# Shaping a helical minibinder against a phosphoribohydrolase

The starting design is a 65-residue minibinder with two helices, and its target is cytokinin riboside 5'-monophosphate phosphoribohydrolase from Bacillota.

Target sequence: MNITVYCGSKFGNQPHYRKDAEALGTWIGKNGHRLIYGGGWTGLMGAVSNAALKAGGEVYGIIPEFLKEIELAHDGLTKTVTVKTMAERKTIMRDEGDFFIALPGGPGTIEEITEIISLRKLHRHNKPAVFYNSDHFYDSVRDLYREMVTQGFLDQATFDTIVFADNLEAIYREIEREIAKRSRQ

Starting design: DLEEELRELEEEASDYYEEIEEALEAYEATGGNPRYYYQMMRTRREFRKVRKEIKRVKFEIERNA

Predicted structure:
Amino acid sequence: MNITVYCGSKFGNQPHYRKDAEALGTWIGKNGHRLIYGGGWTGLMGAVSNAALKAGGEVYGIIPEFLKEIELAHDGLTKTVTVKTMAERKTIMRDEGDFFIALPGGPGTIEEITEIISLRKLHRHNKPAVFYNSDHFYDSVRDLYREMVTQGFLDQATFDTIVFADNLEAIYREIEREIAKRSRQ
Amino acid sequence: DLEEELRELEEEASDYYEEIEEALEAYEATGGNPRYYYQMMRTRREFRKVRKEIKRVKFEIERNA
């Protein structure tokens, strides 16, 4: 499957953010999946992409031409898809993915994974969206989505499709569940 | 040590990378305001220096392994 990982260009303030990104990348590569990501080489982007490549996996990076021209693009990828704008980057990362994972990150990571959820609410796809809830990082996001349901702004069915995984093993189980589901279709 | 130096350089590179991406997003959102273009190019200069140092330190680590 094509697994889109949303993550930032920074490492965060705890060593396990990097270690978890590397473990996820290694698992994706070893299990014959393709990593789809933002195409950068720093921070968690570098951690997940380098680990997937080292594990023998295919890695597709989606990056604006300008960032590529000023050397922000990872130069060791299986494929680099060059786009014109940051908006197009988000569109292609979404459209190429079969399964979506948000690592701990900033507002850009939140924007990207939230678009997947919003489009699923509108019935534009049925693809899984998973928050990696490392050390409760995304508990406040889950609480906000739950409040949206309580206040009548989000349906319970859509909320029930959003996964908050407390560990990487939970993510791997969700990926295997999706593979099994697709093999029955 | 070399590994600690690498970690510090990687953090510095990541800060410059984020700054450049944020400036590109602002550039697009403002219809091409040139202040964001110049911000990206100034930050790119520092990013290149750090990238060069990262390559040097990685090479030294591999030679000593």

The binder's first helix runs from the target's Lys10 and Phe11, past Leu72, to Met86 and Arg89. Its second helix lies against the target's Phe66, Ile70 and Trp41 and forms salt bridges with Glu71 and Asp75.

All structures and binding outcomes here are computed, not measured. Each candidate is made from, and compared with, the template, meaning the best design so far. Replacements are always in the binder, and target residues are identified as such.

## 1. S14A

What does S14A do in the first helix?

Prediction: The replacement is tolerated, with binding about the same. Alanine rests against target Lys10 just as serine does, suggesting that the hydroxyl adds little. The starting design remains the template.

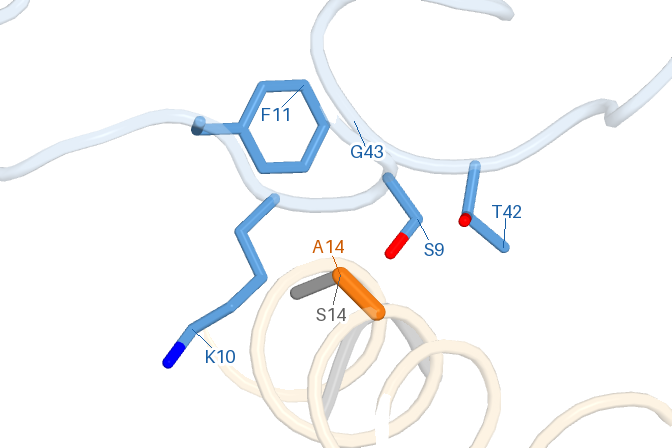
S14A beside target Lys10 and Phe11, with the old side chain gray, the new one orange and target residues blue. Each close-up shows one of several predicted models, with close polar atoms joined by dashes; the text counts only contacts that most of the models share.

## 2. E10W, D15Y and E25K

How does the first helix respond to E10W, D15Y and E25K?

Prediction: Binding is weaker, so the template stays. Trp10 keeps contact with target Phe11 but cannot reproduce the salt bridge to target Arg18, and Tyr15 only grazes target Lys10, formerly a charge partner. Lys25 swaps a bridge with target Lys90 for one with target Glu111 and meets target Met86. The lost charge pairs may outweigh the gains, which include new hydrogen bonds from Ser14.

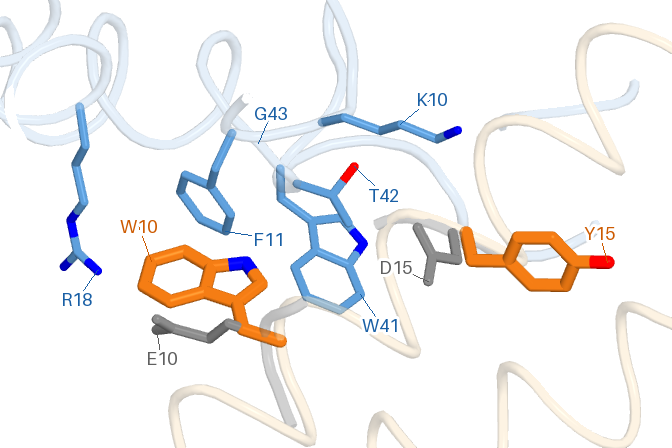
E10W and D15Y near target Lys10, Phe11 and Arg18.

## 3. E21P, R44K and F47L

What follows from E21P in the first helix with R44K and F47L in the second?

Prediction: The candidate falls far behind and is dropped. No reliable bound arrangement emerges. In the template, Glu21 pairs with target Arg89, Arg44 lies on target Ile70, and Phe47 meets target Trp41 and Leu72. Proline is a plausible culprit, since it removes a charge and disrupts helical hydrogen bonding, but this candidate does not isolate it.

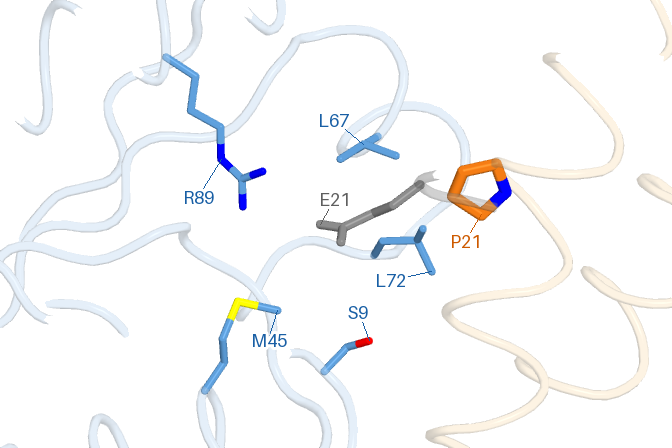
E21P with target Leu67 and Arg89.

## 4. Y17H and E18D

What happens when neighbors shrink through Y17H and E18D?

Prediction: Binding is essentially unchanged, and the template holds. His17 loses tyrosine's contacts with target Gly40 and Met45, and hydrogen-bonds to target Thr42 instead of the target's Leu72 backbone. Asp18 gives up the salt bridge with target Lys10 but gains a backbone hydrogen bond to target Ser9. Gains and losses may roughly cancel.

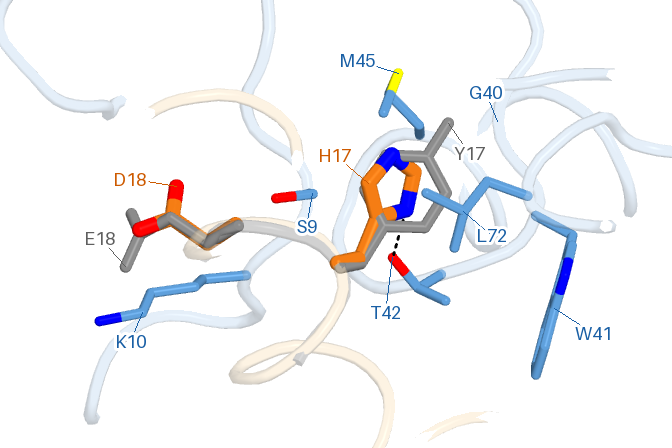
Y17H and E18D among target Ser9, Lys10, Thr42 and Leu72.

## 5. Y17H, E28M and R44H

How does Y17H fare alongside E28M and R44H?

Prediction: This combination diminishes binding and is set aside. His17 sits as in the previous candidate, while His44 stays on target Ile70 and hydrogen-bonds to its backbone. Met28 loses glutamate's hydrogen bond to the target's Met86 backbone, and Leu24 also parts from that residue. Loosening here may explain the decline, though the replacements cannot be separated.

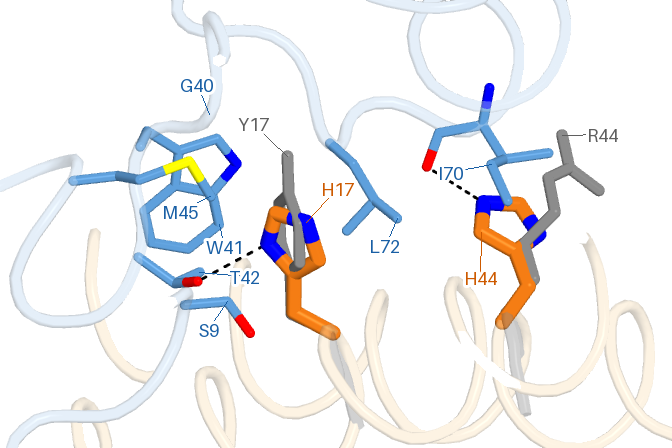
Y17H and R44H with target Thr42, Ile70 and Leu72.

## 6. E25I, P34Q and M40I

What is the effect of E25I in the first helix with P34Q and M40I in the second?

Prediction: The candidate comes out ahead and becomes the template. Glu25 pairs with target Lys90 but also lies near the like-charged target Glu111, whereas Ile25 settles against target Met86. Ile40 keeps methionine's contact with target Phe66, which Leu24 now reaches too. Position 34 has no lasting target contact either way. Better nonpolar packing and less repulsion probably help, but the credit belongs to the group.

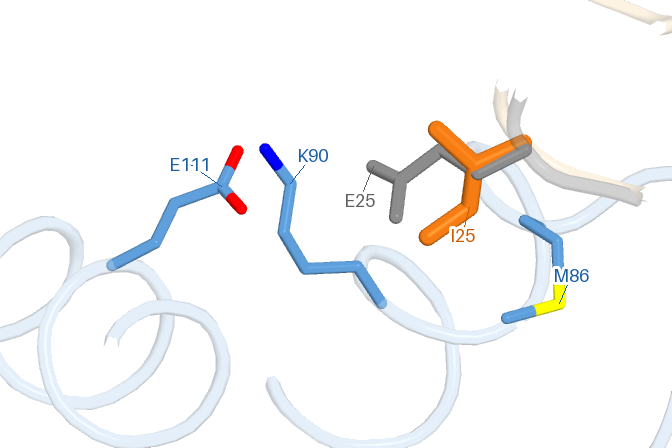
E25I near target Met86, Lys90 and Glu111.

## 7. R44E

What does reversing a second-helix charge with R44E do?

Prediction: It is damaging, and Arg44 stays. Glutamate still touches target Ile70, but the binder's Arg48 loses its salt bridge with target Glu71. The new acid may compete for Arg48 or be unwelcome near an acidic stretch of the target.

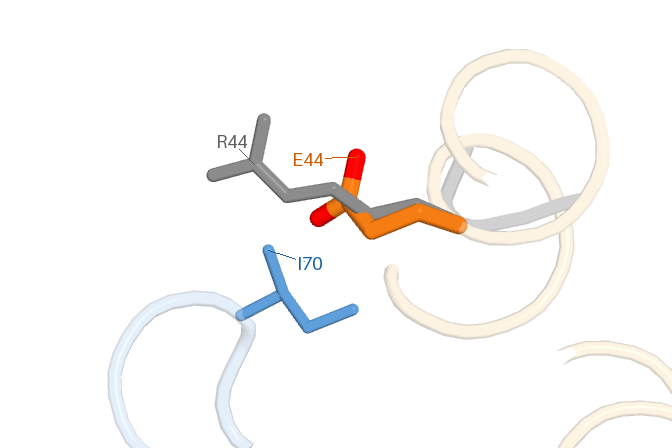
R44E beside target Ile70.

## 8. E28M

How does E28M perform alone?

Prediction: Binding weakens, leaving the template unchanged. Glu28 lies against target Thr85 and Met86 and hydrogen-bonds to the latter's backbone, while methionine finds no stable contact. Leu24 and Tyr37 also lose touch with target Met86 and Phe66, respectively. The glutamate appears to anchor this end of the interface.

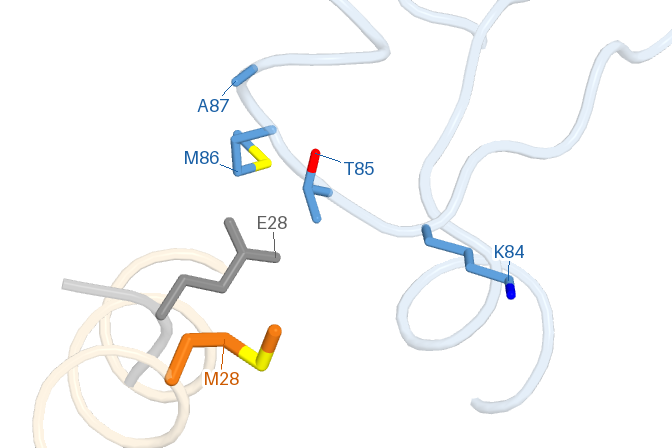
E28M near target Thr85 and Met86.

## 9. F47L

What comes of F47L by itself in the second helix?

Prediction: It boosts binding and is carried forward. Leucine touches target Trp41 and Leu72, as phenylalanine does. Tyr17 now reaches target Trp41 while Ile54 leaves it, and Ser14 gains target Phe11. The smaller side chain may let the first helix settle more closely. This result also shifts suspicion in candidate 3 toward its other replacements.

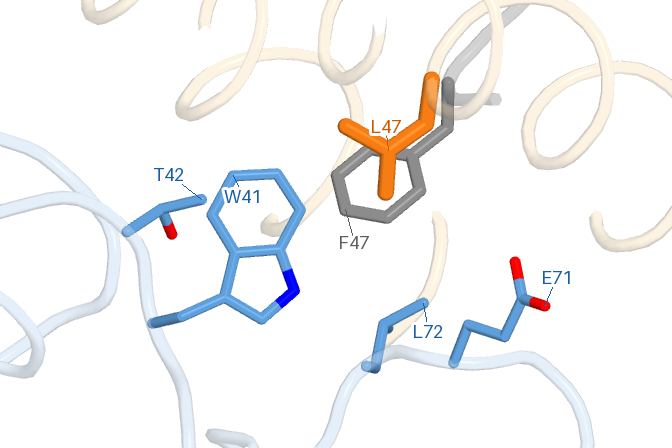
F47L beside target Trp41 and Leu72.

## 10. S14G and E28M

What happens when S14G accompanies E28M?

Prediction: The pair comes out behind and is not kept. Gly14 makes a backbone hydrogen bond to target Ser9 but loses serine's packing on target Lys10 and Phe11. Met28 again forfeits the hydrogen bond to target Met86 and merely brushes target Lys84. E28M is unfavorable alone, so glycine's share is unclear.

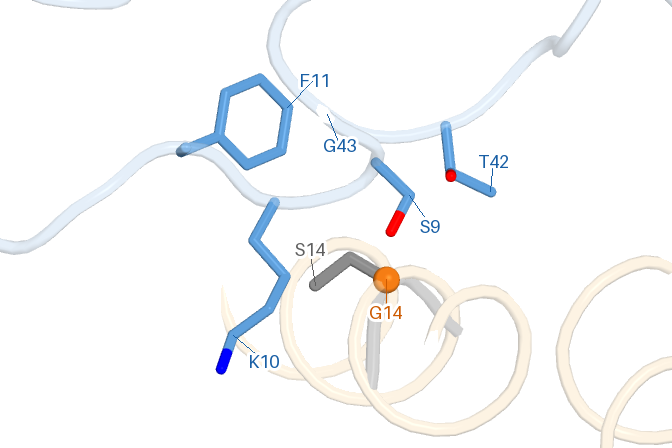
S14G near target Ser9, Lys10 and Phe11.

## 11. E11A, S14N and Y17K

How does the first helix take E11A, S14N and Y17K?

Prediction: Binding is much weaker, and the template stands. The candidate has no dependable docked position. In the template, Glu11 only skims target Phe11 and Ser14 rests on it, while Tyr17 nestles among target Ser9, Gly40, Trp41, Thr42, Met45 and Leu72. A flexible, charged lysine may suit that pocket poorly compared with a tyrosine or histidine ring, though Asn14 could also contribute.

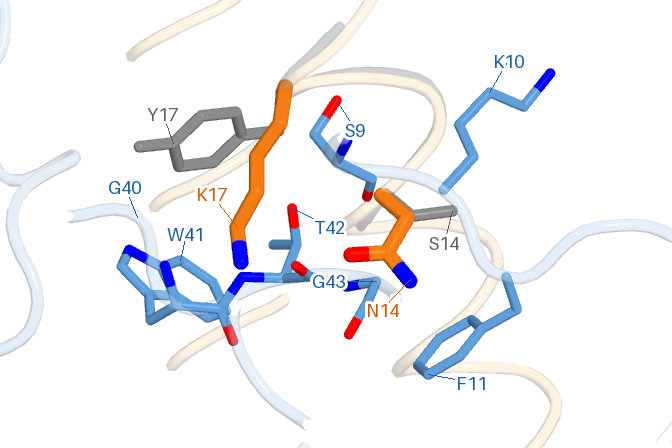
Y17K and S14N laid onto the template's pose, near target Phe11, Trp41 and Thr42.

## 12. S14D and E18R

What results from pairing S14D with E18R?

Prediction: The pair is severely damaging and is discarded. With no trustworthy complex, only the old contacts offer clues: Ser14 and Glu18 both touch target Lys10, the glutamate through a salt bridge. Arginine might repel that lysine, and aspartate might fit badly in serine's small space.

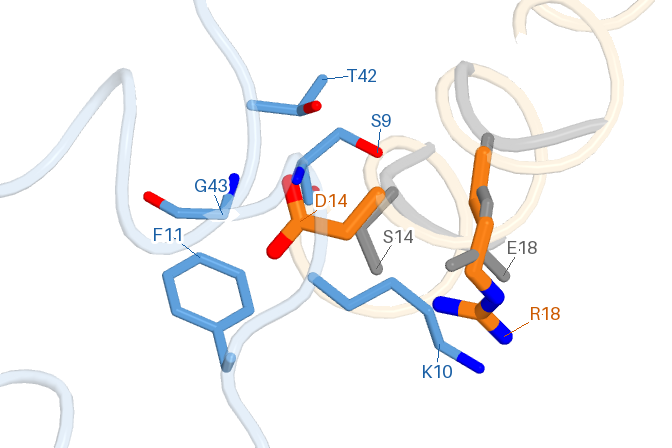
S14D and E18R laid onto the template's pose, near target Ser9, Lys10 and Phe11.

## 13. E11L and E21R

Where do E11L and E21R leave the design?

Prediction: They diminish binding, so neither is retained. Leu11 makes fuller contact with target Phe11, but Arg21 loses the salt bridge to target Arg89 and lies on target Met86 instead. Glu18 also exchanges its bridge with target Lys10 for a hydrogen bond to target Ser9. The added packing apparently cannot repay the lost charge pairing.

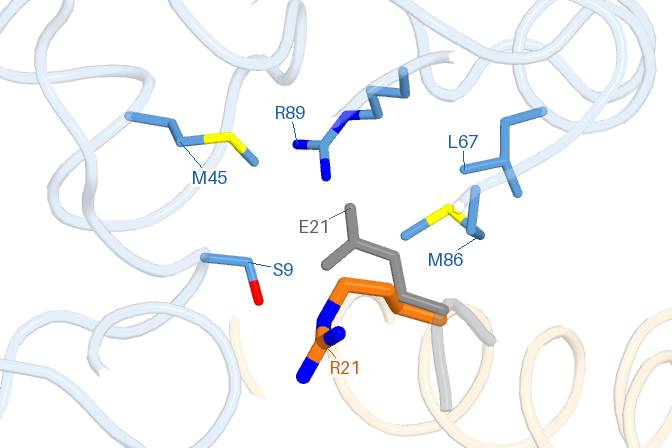
E21R near target Met86 and Arg89.

## 14. E21A

What does trimming a side chain with E21A do?

Prediction: Binding drops sharply, and Glu21 stays. Alanine cannot pair with target Arg89 and scarcely reaches target Met86. Because this lone replacement adds no positive charge, losing the glutamate seems costly in itself.

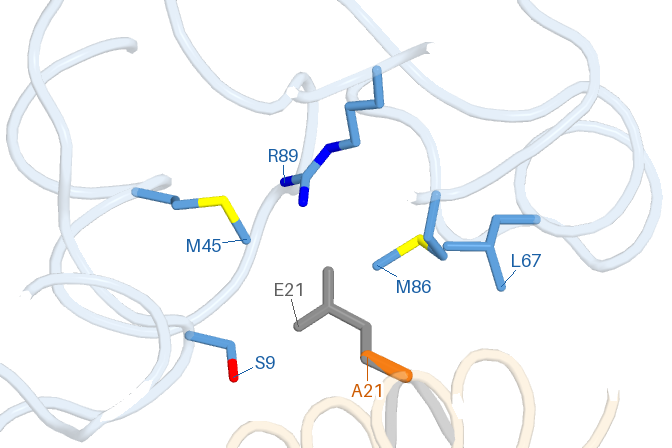
E21A with target Met86 and Arg89.

## 15. A13M and E21K

How do A13M and E21K compare with the template?

Prediction: They come out far behind and are left out. Met13 extends alanine's contact with target Trp41 to target Thr42, while Tyr17 loses target Gly40 and Trp41, perhaps through crowding. Lys21 lies on target Met86 with no bridge to target Arg89. Losing that bridge is again a likely cause, although the contacts do not explain why the arginine candidate suffers less.

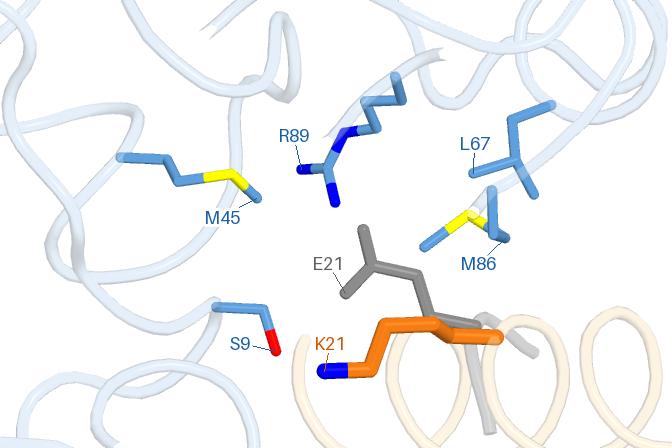
E21K near target Met86 and Arg89.

## 16. E18N and L24F

What do E18N and L24F do together in the first helix?

Prediction: The pair is advantageous and gives a new template. Asn18 stays against target Lys10, trading the salt bridge for a hydrogen bond to target Ser9. Phe24 keeps leucine's contacts with target Phe66, Leu67 and Met86 and adds target Pro64. The ring may cover this nonpolar patch better, but neither replacement is tested alone.

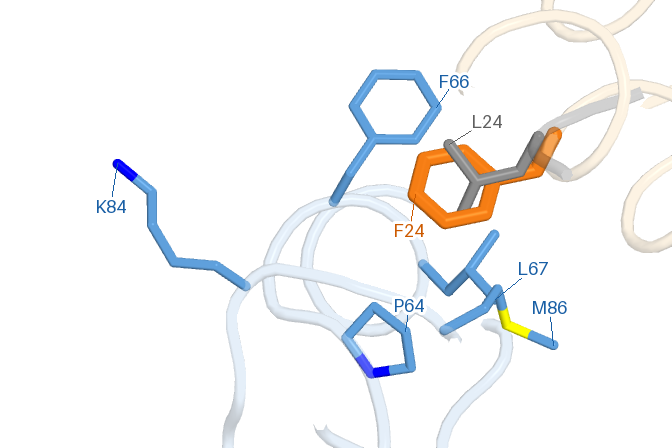
L24F among target Pro64, Phe66, Leu67 and Met86.

## 17. F24Y

What does adding a hydroxyl through F24Y change?

Prediction: Binding is about level, so Phe24 remains. Tyrosine touches the same target residues, Pro64, Phe66, Leu67 and Met86, and gains no hydrogen bond. The ring seems to do the work.

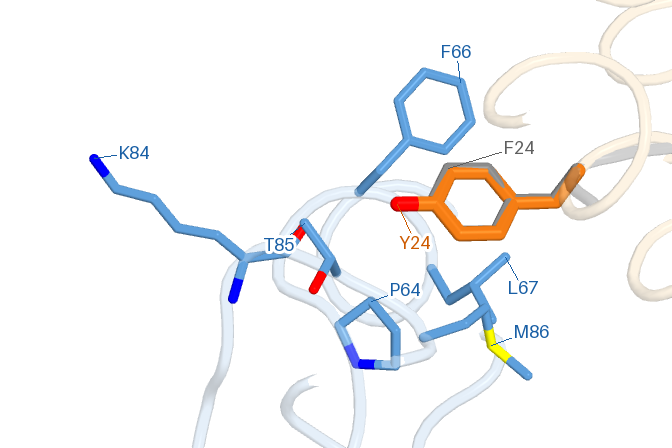
F24Y among target Pro64, Phe66, Leu67 and Met86.

## The resulting design

Candidate 16 is the best overall, carrying E18N, L24F, E25I, P34Q, M40I and F47L. Its interface is modelled with confidence, and its predicted binding is far stronger than the starting design's.

Final sequence: DLEEELRELEEEASDYYNEIEEAFIAYEATGGNQRYYYQIMRTRRELRKVRKEIKRVKFEIERNA

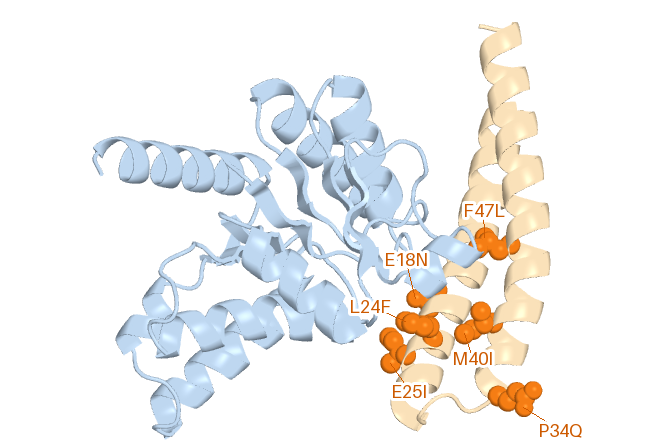
The whole final complex, with the target pale blue, the binder pale orange and side chains that differ from the start as orange spheres.

## What this target wants from a binder

The predictions favor keeping glutamate at binder position 21, opposite target Arg89, and at 28, reaching the target's Met86 backbone. They also favor Leu47 over phenylalanine beside target Trp41, and Arg44 over glutamate near target Ile70. Single replacements support each of these preferences.

The target's nonpolar patch around Phe66 and Met86 appears to suit an aromatic ring at binder position 24 and isoleucines at 25 and 40, though these arrive in groups. Near target Ser9 and Thr42, the predictions support a ring at 17, serine or alanine at 14, and asparagine or an acid at 18. The best design also keeps salt bridges from Glu10 and Asp15 to target Arg18 and Lys10, and from Arg48 and Arg51 to target Glu71 and Asp75.

The predictions argue against removing the acid at 21, putting methionine at 28 or making 44 acidic. Less certainly, they disfavor lysine at 17, arginine at 18, and bulky aromatics in place of the acids at 10 and 15.